The target is an aminopeptidase from Bacillota.

Target sequence: MNLNRNLEKYAELAIKVGVNIQPGQILLIKSPIECADFARNALKEAYKCGAKNVYIEWSDEESTLIKYLYAPDEAFHEFPKWTAEQYVDIAKEGGHFYQSMPKIQIY

Starting binder sequence: QPLPQTEEEIEEQLAEVYAFLRELEEEDDDEETEQVKAFLNSLLGQAQQRLMMVRSGDDDDEDEEPGVVVLQLNHAGVIVSVETYGDDDDDD

Predicted complex (target, then binder):
């Protein structure tokens, strides 16, 4: 089986069927950095489905481990203000839509 | 922009998911393939429920919904959640 073709099809179905993105919506993809190929395919498919904008928030287990091993305790006490404001701004950009169909939820 | 989903569109999406599942069943199984199959089966269940709602004419419960969708992946590339983001009603 062609692994690249499977990845593209998996991303296509995840977006079309799973997310069921509607034209004009915003998609935020939260992805580990090692899954970048899937995340980029999902980003492409979301725009093809009419997404207004697509954002990717990367996570990195190696970076997390380095923080646990080397960071001072103070680094674990605060949630940065700019990170919280980012989510607020994305929510404002997305607004609300009127729809006649229920969304599909995935667990 | 495309119109909201119809019965025919949902049926086509189900057919695409079934076809991909059948392709994956013919491969040697590994942990990643099994996780993808589990996700695709979850998609089938939820899409089938949506199809039943559309067929019954019960397809517009809400006039308004949040404009942001959040897709969360785990380290194996499996989708673990799809949520609406910025739904202020839950935080009030």
């Amino acid at each position: 089986m062609n692994l690249n073709r499977n990845l593209e099809k998996y991303a296509e179905l995840a977006i079309k069927v799973g997310v069921n993105i509607q034209p004009g919506q915003i998609l935020l993809i939260k992805s580990p950095i090692e899954c970048a190929d899937f995340a980029r395919n999902a980003l492409k498919e979301a725009y093809k489905c009419g997404a207004k904008n697509v954002y990717i928030e990367w996570s990195d287990e190696e970076s997390t481990l380095i923080k646990y091993l080397y960071a001072p305790d103070e680094a674990f006490h605060e949630f940065p203000k700019w990170t919280a404001e980012q989510y607020v701004d994305i929510a404002k950009e997305g607004g609300h839509f009127y729809q006649s169909m229920p969304k599909i939820q995935i667990y | 922009q495309p119109l909201p989903q119809t019965e025919e569109e949902i049926e086509e999406q189900l057919a695409e998911v079934y076809a991909f599942l059948r392709e994956l069943e013919e491969e040697d199984d590994d942990e990643e393939t099994e996780q993808v199959k589990a996700f695709l089966n979850s998609l089938l269940g939820q899409a089938q429920q949506r199809l039943m709602m559309v067929r019954s004419g019960d397809d517009d419960d809400e006039d308004e919904e949040p404009g942001v969708v959040v897709l969360q992946l785990n380290h194996a590339g499996v989708i673990v959640s799809v949520e609406t983001y910025g739904d202020d009603d839950d935080d009030d």

All structures and binding changes here are predictions from a computational model, not experimental observations.

## Trial 1

What happens when the starting binder takes Q5->N, L43->M and T84->V? It comes out ahead in the prediction and becomes the running best. L43, in the second helix, touches target L13 and V17, and the flexible methionine also reaches A14 and G18, plausibly filling this nonpolar patch better. N5 preserves a hydrogen bond to target N20, while V84 only grazes target M101.

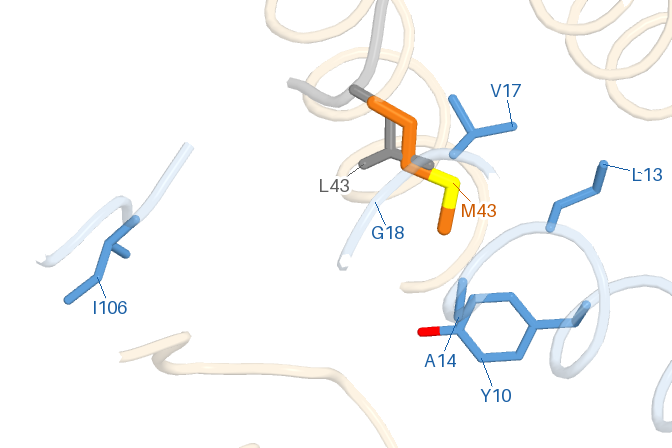
L43->M near target L13, A14, V17 and G18, with the old side chain gray, the new one orange and target residues blue. Dashes in these pictures mark polar contacts in a single prediction; the text counts only contacts that most of the models share.

## Trial 2

How do E16->Y and Q46->V compare with the running best? They are expected to hurt. In the first helix, tyrosine rests on target L13 and removes a like-charge pairing with target E12, but gives up the salt bridge to target K16. V46 meets target Y107. The lost salt bridge may matter more than the added nonpolar contact.

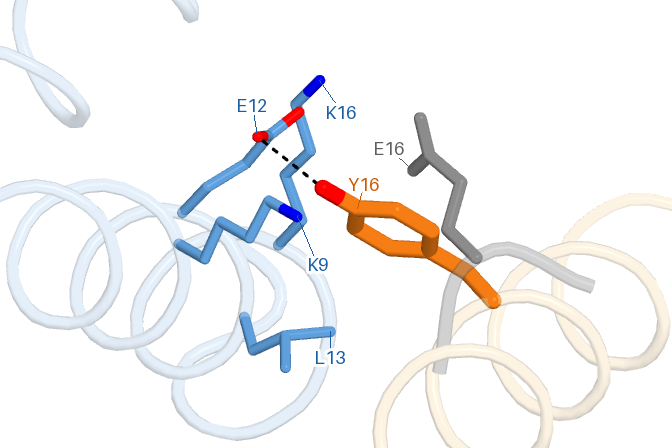
E16->Y beside target K9, E12, L13 and K16.

## Trial 3

Does removing two negative charges, through E83->A and D90->N, matter? The pair is predicted to be harmless but no improvement, so it is not kept. Position 83, in the second strand, only brushes the target around K103 with either side chain, and loop position 90 loses a faint contact with target Q99. Both appear peripheral.

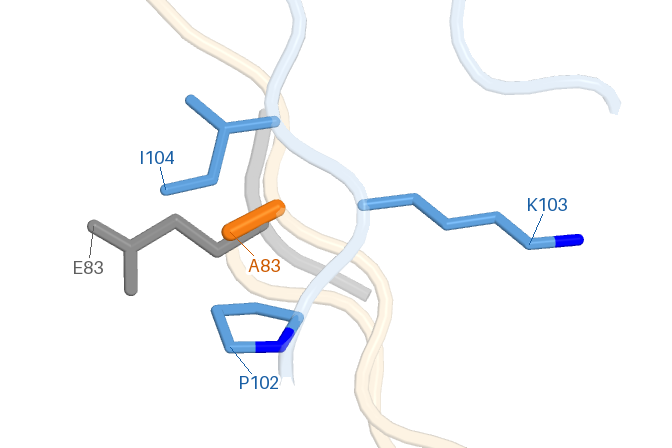
E83->A near target P102, K103 and I104.

## Trial 4

What about M43->F with G67->K? The prediction is about level, and the running best stands. Phenylalanine extends position 43's reach to target Y10 and I104, but binder F39 and I79 lose target A14, so the ring may simply trade one contact for another. K67 keeps glycine's backbone hydrogen bond to target I26.

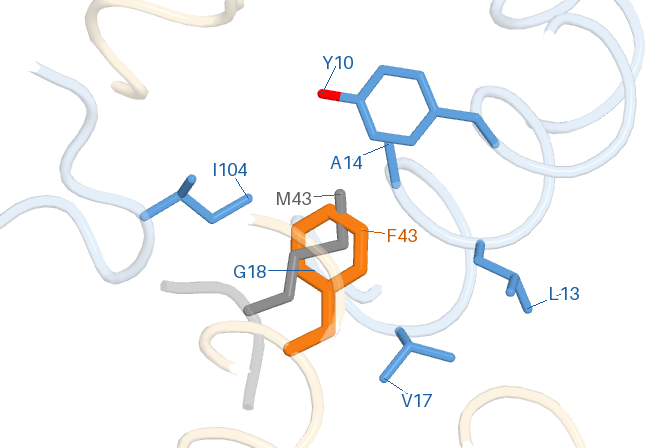
M43->F among target Y10, L13, A14, V17, G18 and I104.

## Trial 5

How does the binder fare with F20->W, D63->E and A76->R? It comes out behind in the prediction. Tryptophan touches the same target residues as phenylalanine: N6, K9, Y10 and L13. However, binder E16 loses its salt bridge and binder V17 loses target L13, perhaps because the larger ring nudges the first helix. The loop residues E63 and R76 make little or no contact.

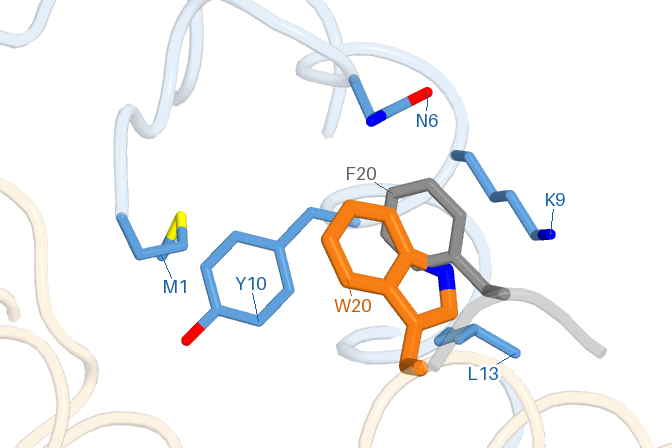
F20->W against target N6, K9, Y10 and L13.

## Trial 6

What follows from F20->D, S42->E and L73->F? The combination is predicted to be harmful, and the binder settles differently. Aspartate forms a salt bridge with target K9 but abandons the ring's broad contact with the target helix, probably a poor exchange. E42 has no lasting partner. F73, in the first strand, retains leucine's contacts with target K30, S31 and F38.

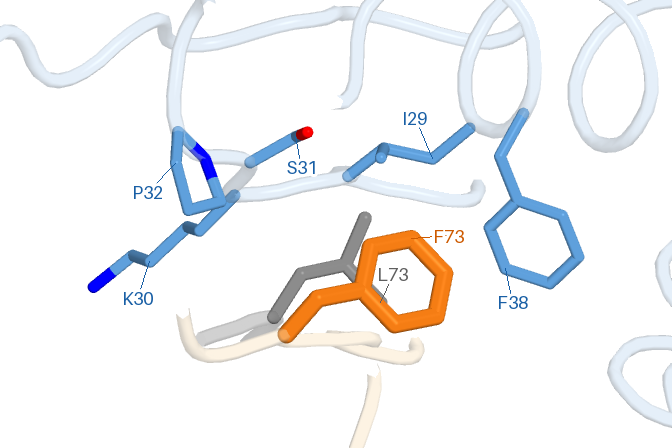
L73->F near target K30, S31, P32 and F38.

## Trial 7

What do V70->M and L73->I do in the first strand? They are expected to help, and both are carried forward. Isoleucine keeps the backbone bond to target K30 and adds P32 and A39 to its contacts with S31 and F38. Its branched shape suits strands and may fit this spot more closely. M70 stays on target L28 but loses K30. Neither change is tested alone.

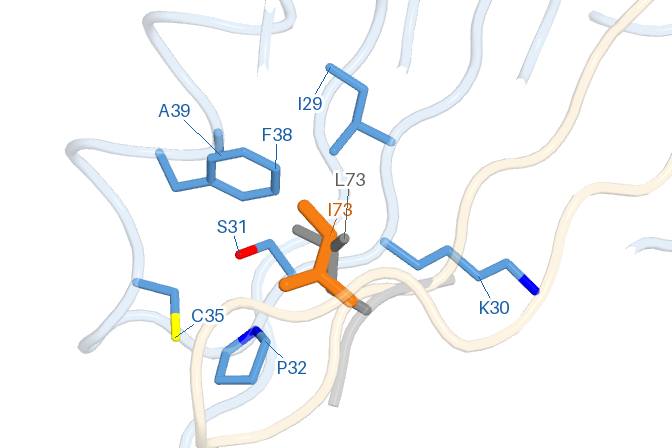
L73->I among target K30, S31, P32, F38 and A39.

## Trial 8

Where do L40->Y, M70->Q, S81->T and V84->S leave the design? They put it behind in the prediction. Y40 contacts target Y10 and L13 and hydrogen bonds to the Y10 backbone, and Q70 touches target L28 and K30. T81 and S84 have no lasting partners. The contacts do not explain the setback, though making strand positions 70 and 84 polar could contribute.

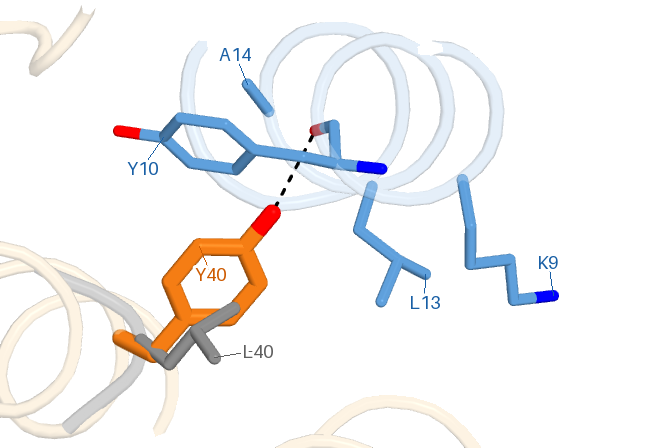
L40->Y beside target Y10, L13 and A14.

## Trial 9

What is the effect of Q13->E, R50->Q, E65->D and N74->Q? Together they are predicted to be very harmful. R50, in the second helix, lies against target N20, which the shorter glutamine hardly reaches. E13 still touches target V17, D65 gains target Q22, and Q74 remains marginal. Losing arginine's reach is a possible cause, but this trial cannot separate the changes.

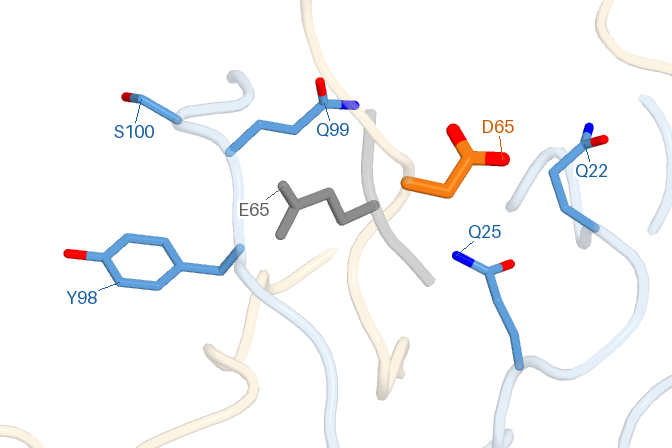
E65->D near target Q22, Q25 and Q99.

## Trial 10

How do G67->D and V68->L perform at the entrance to the first strand? The pair is expected to hurt. D67 keeps the backbone bond to target I26, touches G94 and hydrogen bonds to H96. L68 adds target I26 and F97 to valine's contact with I90. Binder P4 does lose target Q22 and P23, but the local gains give no clear reason for the result.

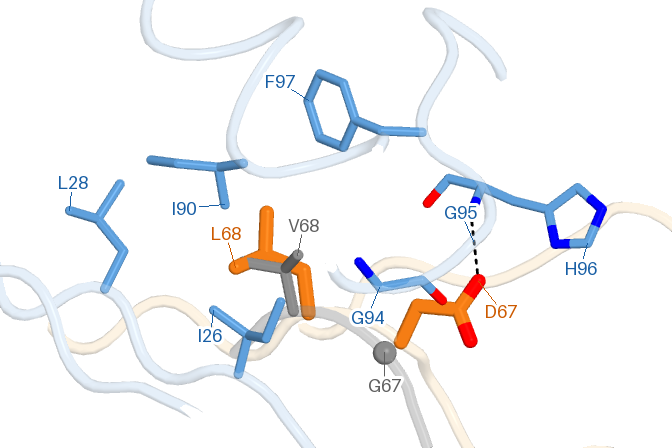
G67->D and V68->L near target I26, I90, G94, H96 and F97.

## Trial 11

What if G67->D comes with Q35->V, V36->I and V80->P instead? This set comes out ahead in the prediction and becomes the running best, with the binder repositioned. Loop residue V80 only skims target I106, whereas P80 meets target C35 and F38 and bonds through its backbone to Y10. Proline's rigidity may steady this loop. I36 stays on target Y10, V35 grazes it, and D67 again touches target G94. Since D67 appears in both a gain and a loss, its own effect is unresolved.

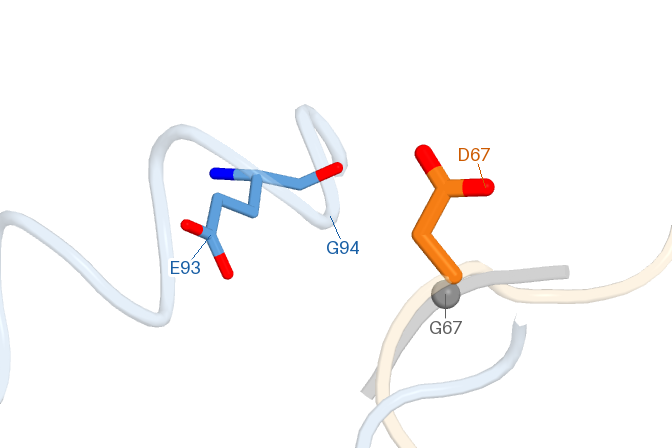
G67->D beside target E93 and G94.

## Trial 12

What comes of Q13->H, V17->I, V69->T and S81->A? The design falls far behind in the prediction, and the model cannot place it reliably, so only the old contacts offer clues. Q13 hydrogen bonds to target K16 and N20, binder V17 meets target V17, and S81 skims target Y10. V69 lies against target V19 and L27 in the middle of the strand pairing, where threonine's hydroxyl could be costly to bury.

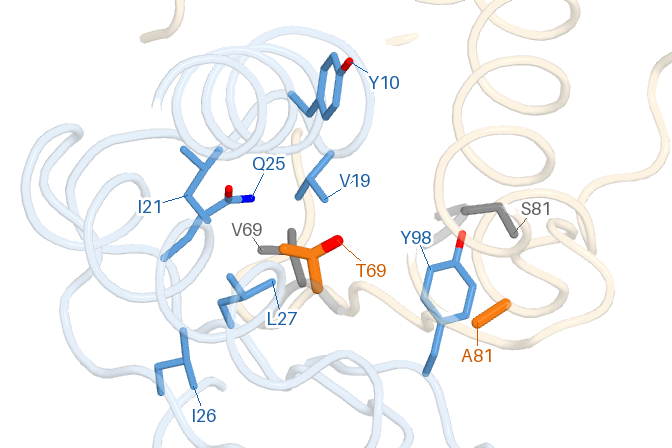
V69->T and S81->A with target Y10, V19, I26 and L27.

## Trial 13

How does the running best respond to E16->T, F39->Y and Q72->L? These changes are expected to hurt badly, and the binding position moves. T16 loses the salt bridge to target K16, as Y16 did. F39 touches target Y10, L13 and A14, while tyrosine hydrogen bonds to the Y10 and A14 backbone but rests only on Y10. Its hydroxyl may disturb a snug nonpolar fit. L72 gains firmer contact with target K30.

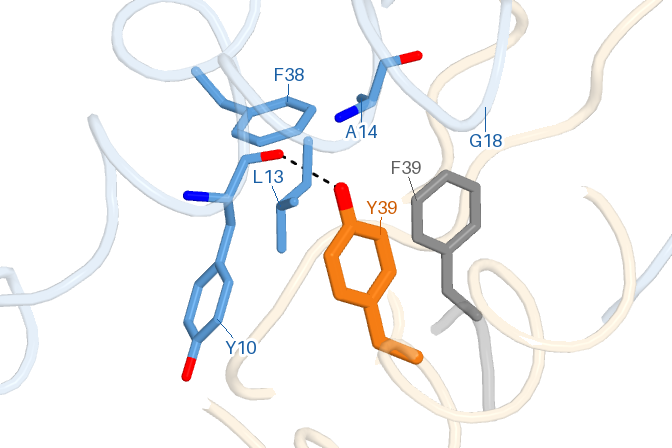
F39->Y near target Y10, L13 and A14.

## Trial 14

What is the outcome of E23->S, P80->I and D88->L? They are predicted to be harmful, and the binder sits differently. Serine forfeits the first helix's salt bridge to target R5. I80 touches target P102 in place of proline's partners Y10, C35 and F38, and L88 makes only glancing contacts. Either the lost charge pair or the displaced loop could be responsible.

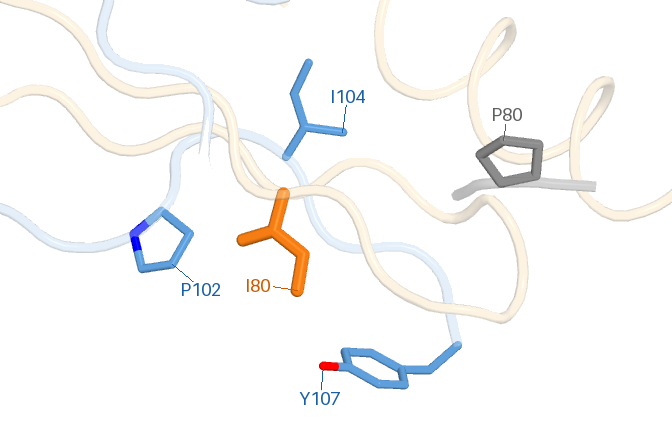
P80->I near target P102, I104 and Y107, with the old binder overlaid on the new pose.

## Trial 15

What happens with L40->A and R50->Q in the second helix? The design comes out well behind in the prediction. A40 loses a faint contact with target L13, and Q50 again hardly reaches target N20. Both designs containing R50->Q suffer large predicted losses, which suggests that arginine matters, although shrinking L40 could also loosen the binder's own core.

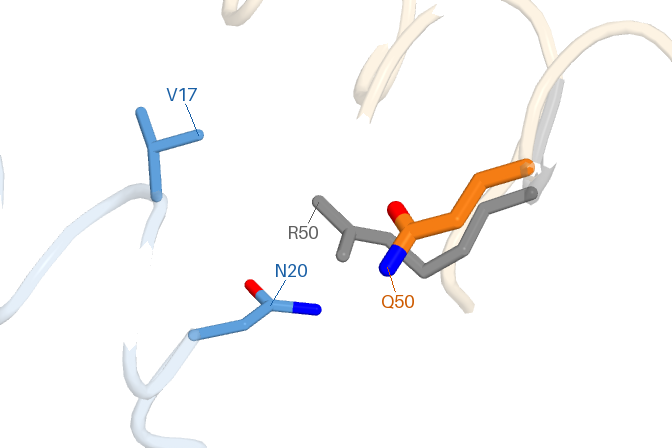
R50->Q beside target V17 and N20.

## Trial 16

How do Q46->H, Q72->E, I79->V and P80->Y work together? They are expected to hurt, and the binder changes position. V79 loses isoleucine's contacts with target L7 and Y10, while Y80 meets target G18 instead of Y10, C35 and F38. As in trial 14, replacing proline may unsettle the loop. H46 has no lasting contact, and E72 leans on target K30.

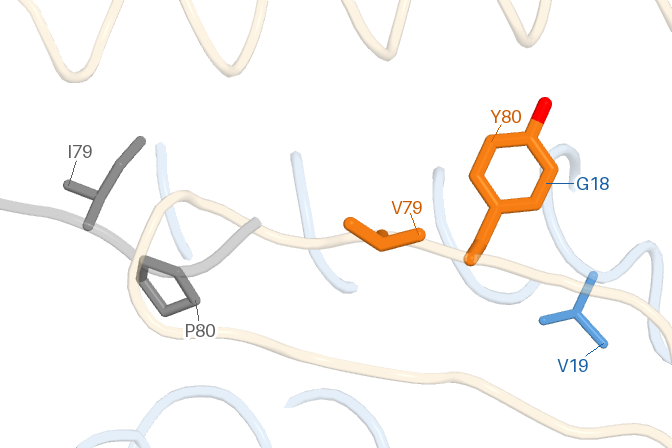
P80->Y and I79->V near target G18 and V19, with the old binder overlaid on the new pose.

## Trial 17

What do E65->P and V82->L bring? They are predicted to be helpful and join the running best. In the second strand, leucine touches target Y10 and F38 just as valine does, while P65 only skims target Q22 and Q25. Binder V78 gains target L3. The contacts change little, so a closer fit against the aromatic rings or a stiffer loop is only a tentative explanation.

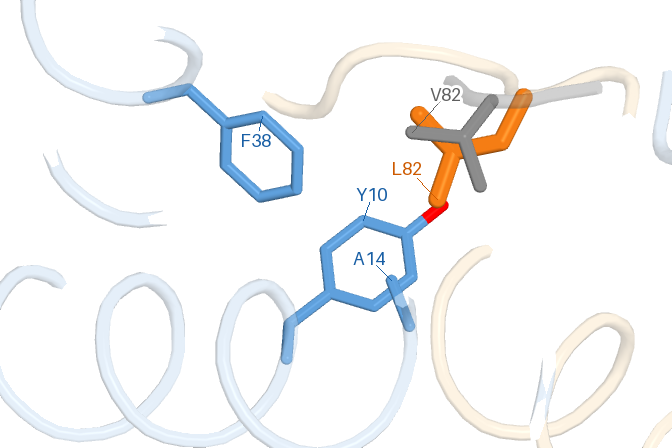
V82->L against target Y10, A14 and F38.

## Trial 18

What results from V17->N and V84->A? The pair is predicted to be very harmful, leaving no trustworthy model of the complex. In the running best, binder V17 meets target V17, and V84 covers target G18 and V19. Making one polar and the other smaller probably weakens both nonpolar contacts. Trial 12 also alters position 17 and loses a reliable placement, even with a nonpolar replacement, so shape may count too.

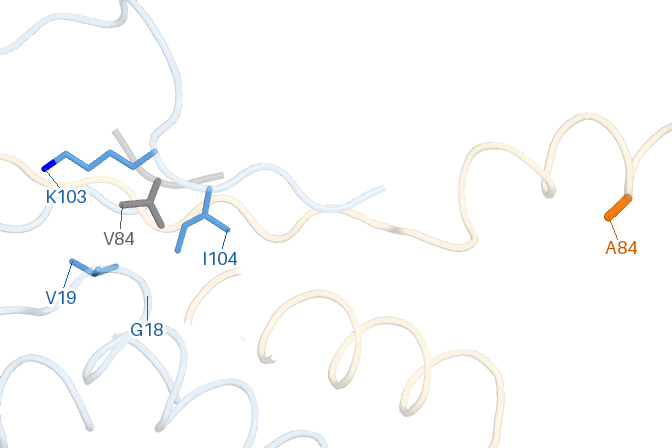
V84->A near target G18 and V19, with the variant overlaid on the earlier design's pose.

## Trial 19

How do S42->W and V78->Y fare? They come out behind in the prediction. Tryptophan turns a glancing contact with target I106 into a firmer one, but Y78 loses valine's contact with target L3, and neighboring binder I79 loses target L7. The added contact from the second helix apparently fails to offset the looser loop.

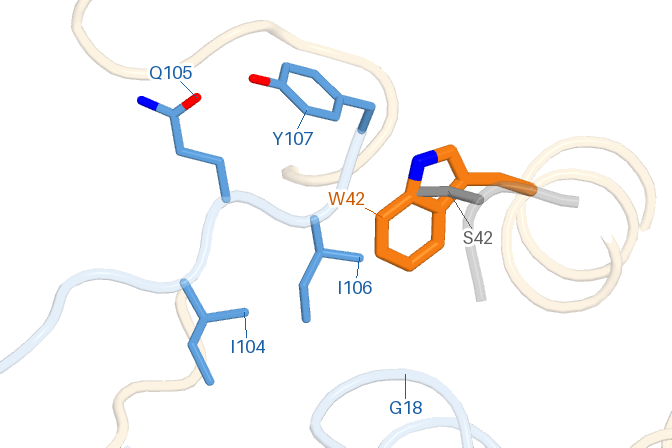
S42->W near target I104, Q105, I106 and Y107.

## What the predictions favor

The best design overall comes from trial 17 and is far ahead of the start in the prediction, with a confidently modelled interface. It carries the changes from trials 1, 7, 11 and 17.

Final binder sequence: QPLPNTEEEIEEQLAEVYAFLRELEEEDDDEETEVIKAFLNSMLGQAQQRLMMVRSGDDDDEDEPPDVVMLQINHAGVIPSLEVYGDDDDDD

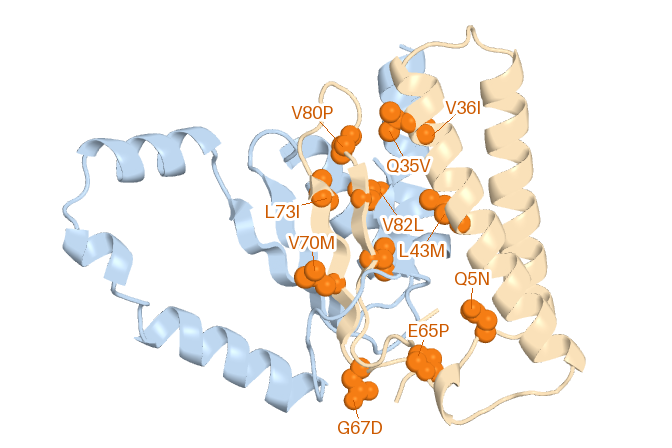
The final complex, with the target pale blue, the binder pale orange and side chains that differ from the start shown as orange spheres.

Every trial combines changes, so preferences at single positions remain inferences. The predictions favor a binder strand, spanning positions 67 to 73, that pairs its backbone with target I26, L28 and K30. Its side chains are nonpolar: V69 and L71 against target V19, M70 against L28, and branched I73 against P32 and F38.

The target helix bearing Y10, L13, A14 and V17 is best covered by the binder's nonpolar V17, F20, I36, F39 and M43. Binder I79, a rigid P80 and L82 gather around target Y10, with the latter two also meeting F38, while V84 covers target G18 and V19. Around this core, the predictions favor acidic binder residues at 16 and 23 for target K16 and R5, and hydrogen-bonding N5 and Q13 plus the long R50 for target N20.

They disfavor polar replacements in the nonpolar core, loss of those salt bridges, shortening R50 and replacing P80. Extra bulk is no dependable route to stronger predicted binding, since designs with larger side chains at 40, 42 or 68 gain contacts and still fall behind.